# Nanobody mutations against a peptide ABC transporter permease

The target was a peptide ABC transporter permease from Erythrobacteraceae.

Target sequence: MQTAPLDNVVHANLRLRRAYGPQYGDPAGQVEILLPEIAQVQREFPILFTRDADGAAVPIAILGLEPHESLFARDDYWDARYVPALMQKGPFLLGKSDSDDPAVHIILDHPKVTEDEQASDALFLKHGGHAPALESALESLRMIHSSLQSTRQMARALDEAGLIQPLSLNVQVSDTKAIKFDNFHAIMPEALRRLENAKLGELNQQGFLQSAILIAHSLGNMNDLVRRKRMHED

Starting nanobody, numbered sequentially rather than by an antibody scheme: QVQLVESGGGLVQPGGSLRLSCAASGFTISDSAMTWVRQAPGKGPEWIAVIIGGFIMTRTDSTKGRFTISRDNAKNTLYLQMTSLKPEDTALYYCAKLNPGSLVMDYRGPGTQVTVSS

The predicted pose of the binder on its target:
Amino acid sequence: MQTAPLDNVVHANLRLRRAYGPQYGDPAGQVEILLPEIAQVQREFPILFTRDADGAAVPIAILGLEPHESLFARDDYWDARYVPALMQKGPFLLGKSDSDDPAVHIILDHPKVTEDEQASDALFLKHGGHAPALESALESLRMIHSSLQSTRQMARALDEAGLIQPLSLNVQVSDTKAIKFDNFHAIMPEALRRLENAKLGELNQQGFLQSAILIAHSLGNMNDLVRRKRMHED
Amino acid sequence: QVQLVESGGGLVQPGGSLRLSCAASGFTISDSAMTWVRQAPGKGPEWIAVIIGGFIMTRTDSTKGRFTISRDNAKNTLYLQMTSLKPEDTALYYCAKLNPGSLVMDYRGPGTQVTVSS
């Protein structure tokens, strides 16, 4: 992995490939999501939780039913209206700088970094300002950075309220093939009906109640995942 | 007219087994999301399992491995196979039809009582 501080002179000719999929460095199977994007993610993706090494709940969107699968990436095209922030940030990272503010770095050997003008977008305008593709990627990078703690706070509050419950997920892909997952947790709509009044008020004041409702009802998107999977097997 | 009618409950000793049935009429269960929910006295409802499209989601904390949701599309019937029953499984068990896109409960049945007691 070759990283460098992003520079509008050194990197003036670099471009972002307009392509999506695991072969372009995008997440496969699942992707972590941040609190500010839940409403967008909820529209098209099931939202579940995993547990990190410390047992903390981590919200994720399901992109595929196998570890290396992305059911929304077709012929390099992203077949959804929303691109999750961890994909939209592309090859960019926040790194240390001489100032108190983090500096943007670029992964130079990232599969989306190219000088080829075909099916790609410039990073910089002719006079060195940010091109729209770069600005969009940096907006996602900043949102990730600024919302990590609030996302962890939300997940912890929902977990402490008893809303995040372990599940076994069994997917019938064909007459002869089924896939089972045991590592996921979910918020089921019925769990919301058991909240005590004081806890309900606390979650609402923090803005987490609306997140819990959106997460719970995102599970209706499972039908679309199965439909996409069956189309891939055809 | 949509109807859901549960059956198969009753009194059973700890360690016993029961199979609950939910006969559906007025809609095709394979076109819907279907769930089993239980409610013990003085407690809120507890979901057990959901069938949605080609997915089965089963909670694993309170019922780990003991309960299996299934359906027979030809009979338009949903099932809950319960094994190794415990006194804490005592509850009213009901099935419900959910909207598959939103998981909002459209209809529920009256339920069947399961009592696990020695």

All structures and changes in binding described here were computed predictions, and none was checked by experiment.

## Step 1: S102T/M105R

The CDR3 double mutation S102T/M105R ranked better than the starting design and was carried forward. Thr102 kept the backbone hydrogen bond that serine had made to target His217. Met105 had only grazed target Glu190, whereas Arg105 formed a salt bridge with it, despite lying near the target's positively charged Arg193. The new charge pair was a plausible source of the gain, but this step could not separate the two mutations.

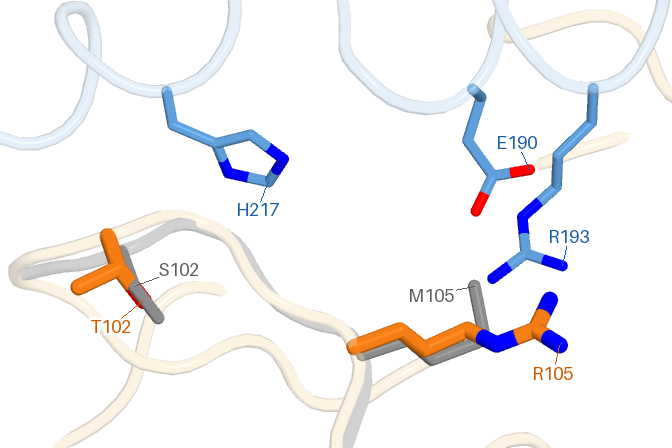
S102T/M105R, with old side chains in gray, new ones in orange, and target Glu190, Arg193 and His217 in blue. Throughout, dashed lines are the polar contacts of just the one model drawn; the description keeps to bonds found in a majority of the models.

## Step 2: G101K

G101K in CDR3 left the ranking about the same and was not adopted. Like glycine, lysine only brushed target His217, Gly220 and Asn221, so the added length and charge found no close partner.

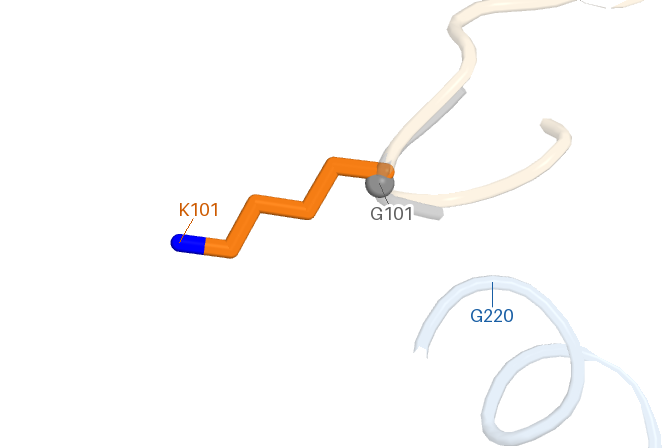
G101K beside target Gly220.

## Step 3: L103Y

L103Y ranked far worse than the best design so far and was discarded. In CDR3, Leu103 had rested against target Pro189, Leu219 and Gly220. Tyrosine exchanged Pro189 for His217, and binder Val50 lost contact with target Met188. The larger, polar-tipped ring probably fitted this mostly nonpolar patch less well.

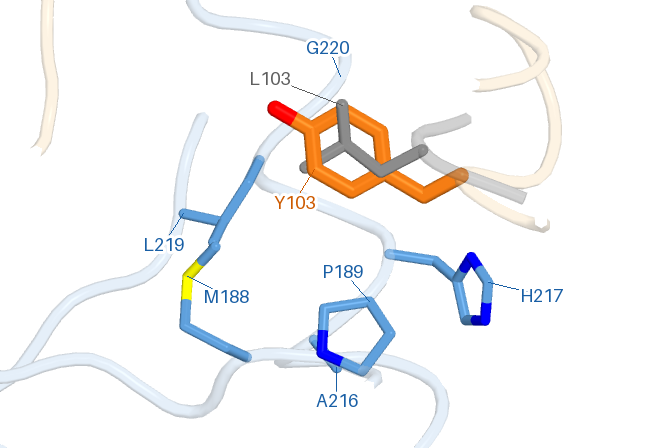
L103Y among target Met188, Pro189, His217, Leu219 and Gly220.

## Step 4: R59M

The CDR2 mutation R59M was predicted to weaken binding and was not kept. Arginine had made only light contact with target Gln165, Pro166 and Leu167, while methionine settled against Gln165 and Met188. The framework also gained contacts, but binder Val50 lost target Met188 and binder Leu103 lost target Pro189. The new packing may have come at the expense of more useful interactions.

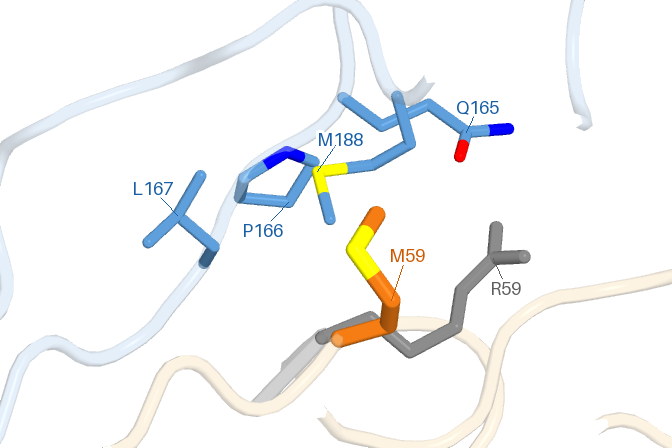
R59M with target Gln165, Pro166, Leu167 and Met188.

## Step 5: L103S

L103S gave a far poorer predicted binder, and leucine stayed. The variant could not be placed reliably on the target, so its contacts were unknown. Small, polar serine presumably could not replace the hydrophobic surface that leucine offered to target Pro189, Leu219 and Gly220.

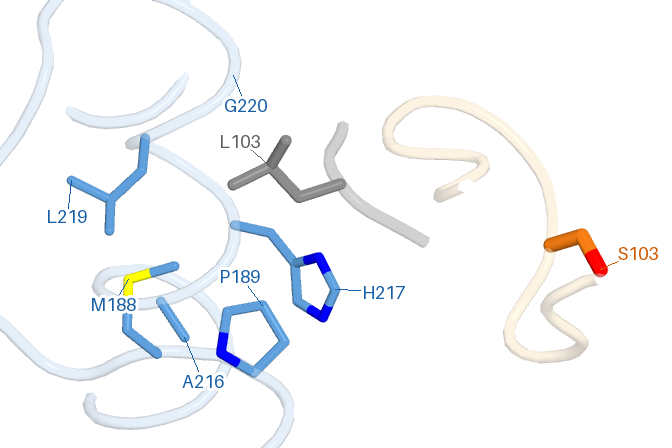
L103S laid onto the earlier design's pose, near target Pro189, Leu219 and Gly220.

## Step 6: F55V

Predicted affinity was higher with F55V, which joined S102T/M105R in the best design so far. In CDR2, Phe55 had contacted target Leu65, Val171, Met222, Leu225 and Val226. Valine gave up Leu65 and Leu225, retained the others and added Leu169. Its neighbors Gly54 and Ile56 paired through their backbones with a target strand, so a compact, β-branched residue may have suited the local conformation while remaining hydrophobic.

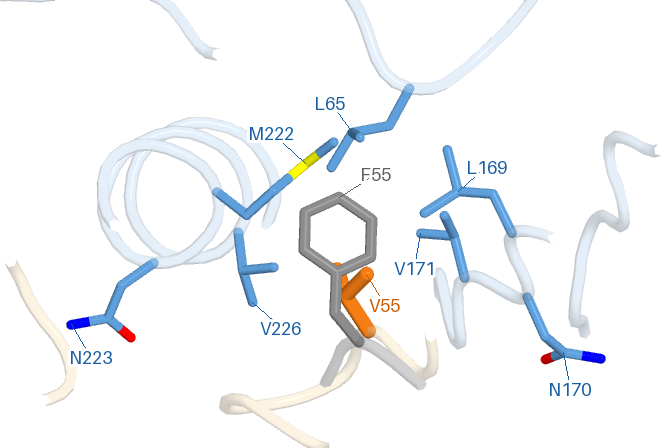
F55V among target Leu65, Leu169, Val171, Met222 and Val226.

## Step 7: I56T

I56T was predicted to be harmless but offered no advantage, so Ile56 remained. Both residues made the same backbone-to-backbone hydrogen bond with target Asn170. This CDR2 position appeared to act through its main chain, which would explain why either β-branched side chain served.

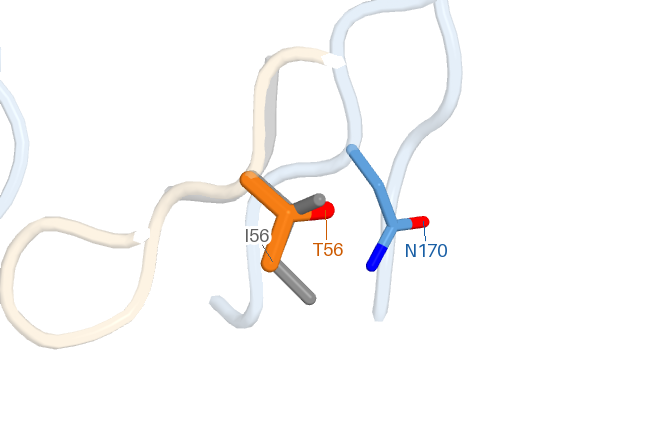
I56T beside target Asn170.

## Step 8: I52M

I52M in CDR2 was predicted to strengthen binding and was added to the best design so far. Isoleucine had lain against target Asn223, and methionine reached Met222 as well. Elsewhere, binder Arg59 gained contact with target Gln165, binder Val55 lost target Val226, and binder Thr102 traded its hydrogen bond to target His217 for packing. The longer, flexible side chain may have fitted the target helix more closely, although these other shifts could also have contributed.

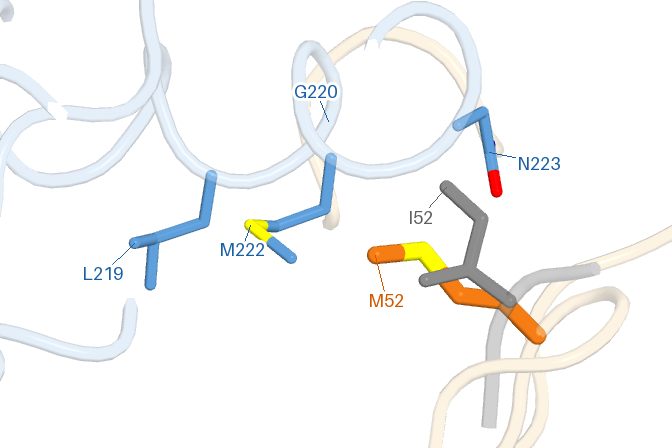
I52M with target Leu219, Gly220, Met222 and Asn223.

## Step 9: R105H

R105H ranked worse and was dropped. Histidine made a hydrogen bond to target Glu190 in place of arginine's salt bridge and no longer lay against target Arg193. Being shorter and mostly uncharged, it was probably a less suitable partner for the carboxylate.

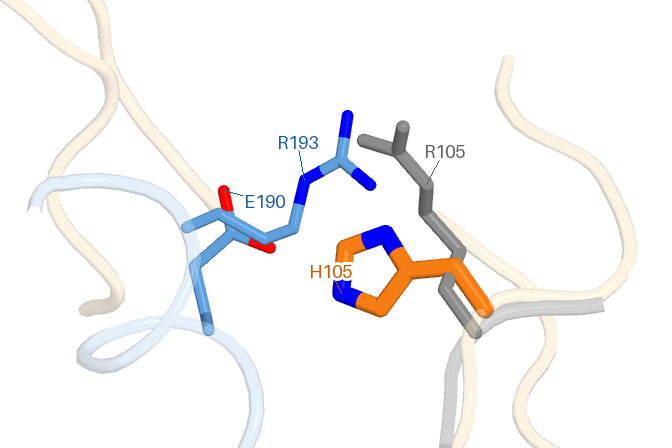
R105H near target Glu190 and Arg193.

## Step 10: T58Y

With T58Y in CDR2, predicted affinity was lower, so threonine was retained. The backbone hydrogen bond with target Ser168 persisted, but binder Trp47 and Met57 both lost contact with target Leu167. The bulky ring may have disturbed the neighboring packing even though the strands stayed paired.

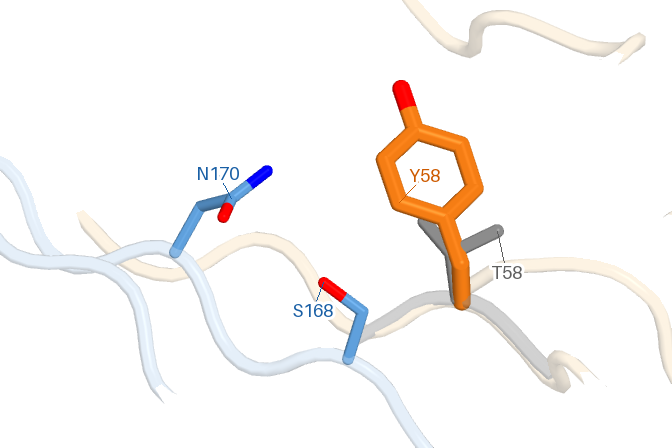
T58Y beside target Ser168 and Asn170.

## Step 11: R105M

R105M, a return to the starting residue, was predicted to be harmful and was rejected. Methionine touched target Glu190 but could not form a salt bridge, and binder Val37 lost its contact with the same glutamate. Because Thr102 remained in place, this reversal showed that Arg105 contributed in its own right, at least in this later design.

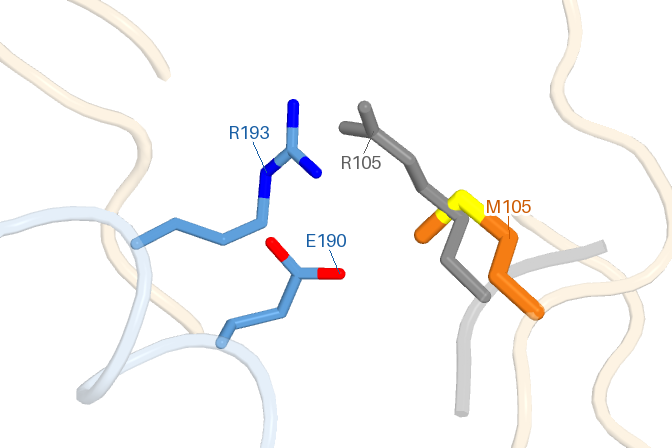
R105M with target Glu190 and Arg193.

## Step 12: G101H

G101H made no appreciable difference to the ranking, and glycine was kept. Histidine only skimmed target His217 and Gly220. Together with G101K, this suggested that position 101 lay at the edge of the interface, where larger side chains had room but little to engage.

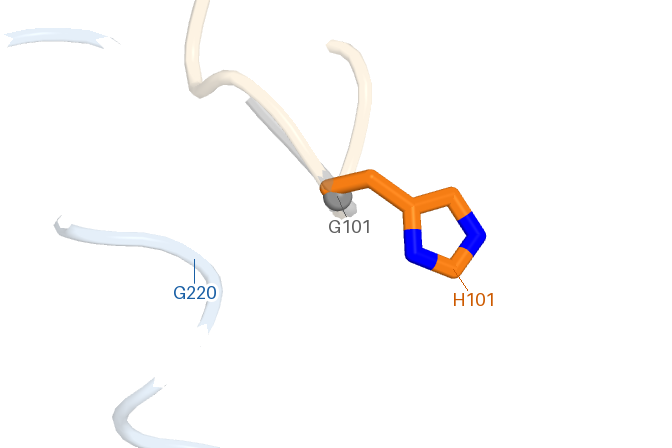
G101H beside target Gly220.

## Step 13: R105W

The R105W variant was a poorer predicted binder and was set aside. Tryptophan lay against target Glu190 and donated a hydrogen bond to it, but the salt bridge was gone. A large neutral surface apparently did not make up for the missing charge.

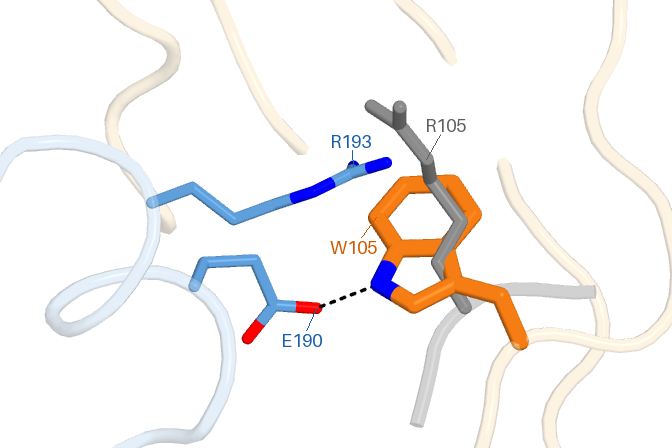
R105W near target Glu190 and Arg193.

## Step 14: R105L

R105L lowered predicted affinity and was not adopted. Leucine lost the interaction with target Glu190 and made only glancing contact with target Arg193. Any relief from removing a positive charge near Arg193 seemed too small to offset the loss.

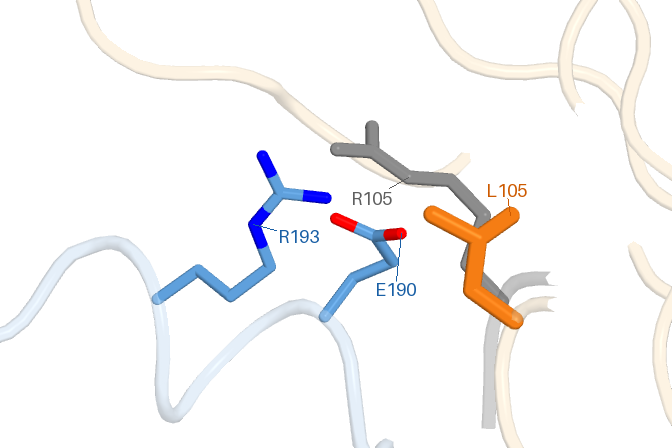
R105L with target Glu190 and Arg193.

## Step 15: R105Y

R105Y ranked worse than the best design so far, leaving arginine in place. Tyrosine held no persistent contact with the target, and binder Trp47 and Met57 lost target Leu167. Binder Met52, Val55 and Met57 gained other contacts, but these apparently did not compensate for the absent salt bridge.

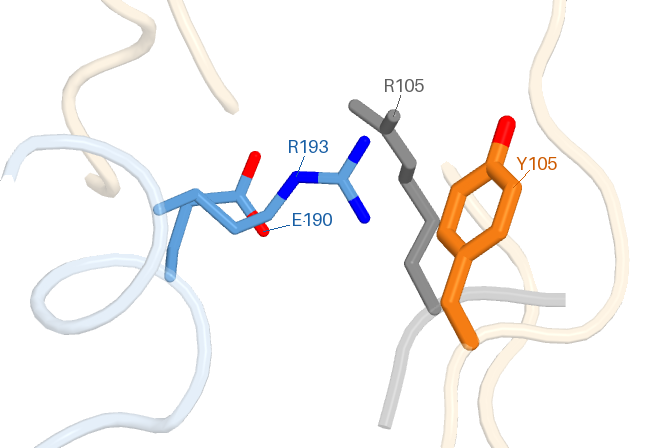
R105Y near target Glu190 and Arg193.

## Step 16: V104N

The CDR3 mutation V104N was predicted to be neutral and was not carried forward. Asparagine preserved valine's contact with target His217 and added a hydrogen bond to it. The cost of stripping water from the polar groups may have cancelled the benefit of that bond.

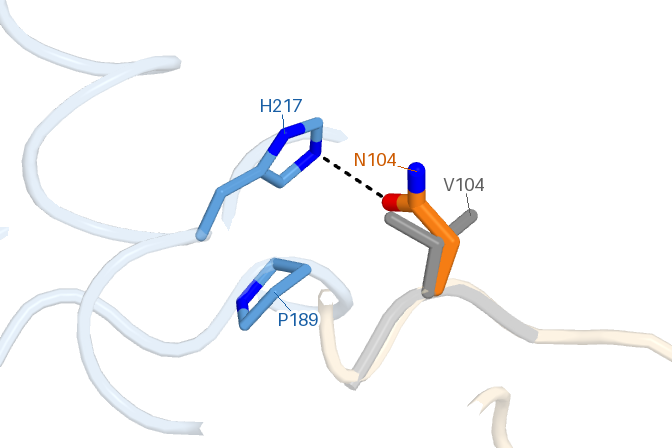
V104N with target Pro189 and His217.

## Step 17: P100L/L103P

P100L/L103P was predicted to weaken binding, and neither mutation was kept. Pro100 had scarcely reached the target, but Leu100 contacted target Pro189, His217, Leu219 and Gly220, taking over the patch previously covered by binder Leu103. Pro103 made no lasting contact. Supplying leucine from another position may have required a less favorable CDR3 conformation, although the two mutations were not tested separately.

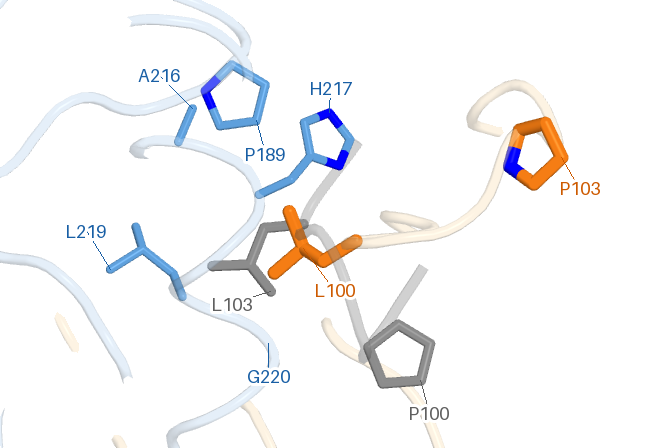
P100L/L103P with the old binder laid onto the new pose, near target Pro189, His217, Leu219 and Gly220.

## The final design: I52M/F55V/S102T/M105R

The best design overall was the one reached in step 8, carrying I52M/F55V/S102T/M105R. It ranked far better than the starting nanobody, and its interface was predicted with confidence.

Final sequence: QVQLVESGGGLVQPGGSLRLSCAASGFTISDSAMTWVRQAPGKGPEWIAVIMGGVIMTRTDSTKGRFTISRDNAKNTLYLQMTSLKPEDTALYYCAKLNPGTLVRDYRGPGTQVTVSS

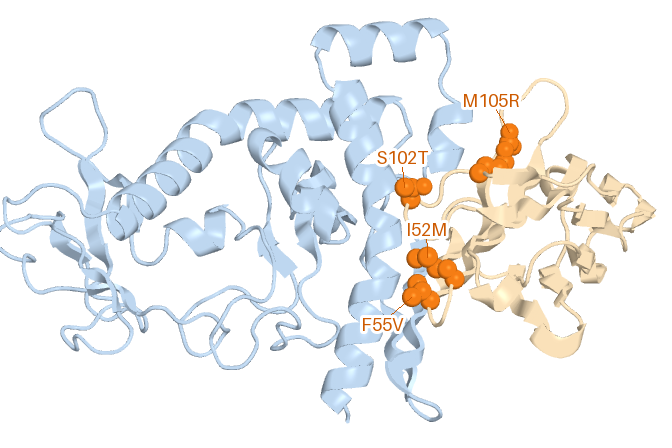
The whole final complex, with the target in pale blue, the binder in pale orange and the I52M/F55V/S102T/M105R side chains as orange spheres.

## What the predictions favored

The predictions favored a binder that paired its backbone with the target stretch from Pro166 to Gln172, using Gly54, Ile56, Thr58 and Thr60. Hydrophobic side chains surrounded this pairing: binder Trp47, Val50 and Met57 together covered target Leu167, Leu169 and Met188. Against target Met222, compact valine was preferred to phenylalanine at position 55, and flexible methionine to isoleucine at position 52.

In CDR3, the clearest preferences were for leucine at position 103, against target Pro189 and Leu219, and for positively charged arginine at position 105, opposite target Glu190. Arginine outranked histidine, methionine, tryptophan, leucine and tyrosine despite the nearby target Arg193. Binder positions 56, 101 and 104 tolerated the substitutions tried without benefit, and the separate effect of Thr102 remained unknown.

The changes to avoid, according to the predictions, were above all tyrosine or serine at position 103, followed by loss of the Arg105 salt bridge, tyrosine at 58, methionine at 59, and the exchange of proline and leucine between positions 100 and 103.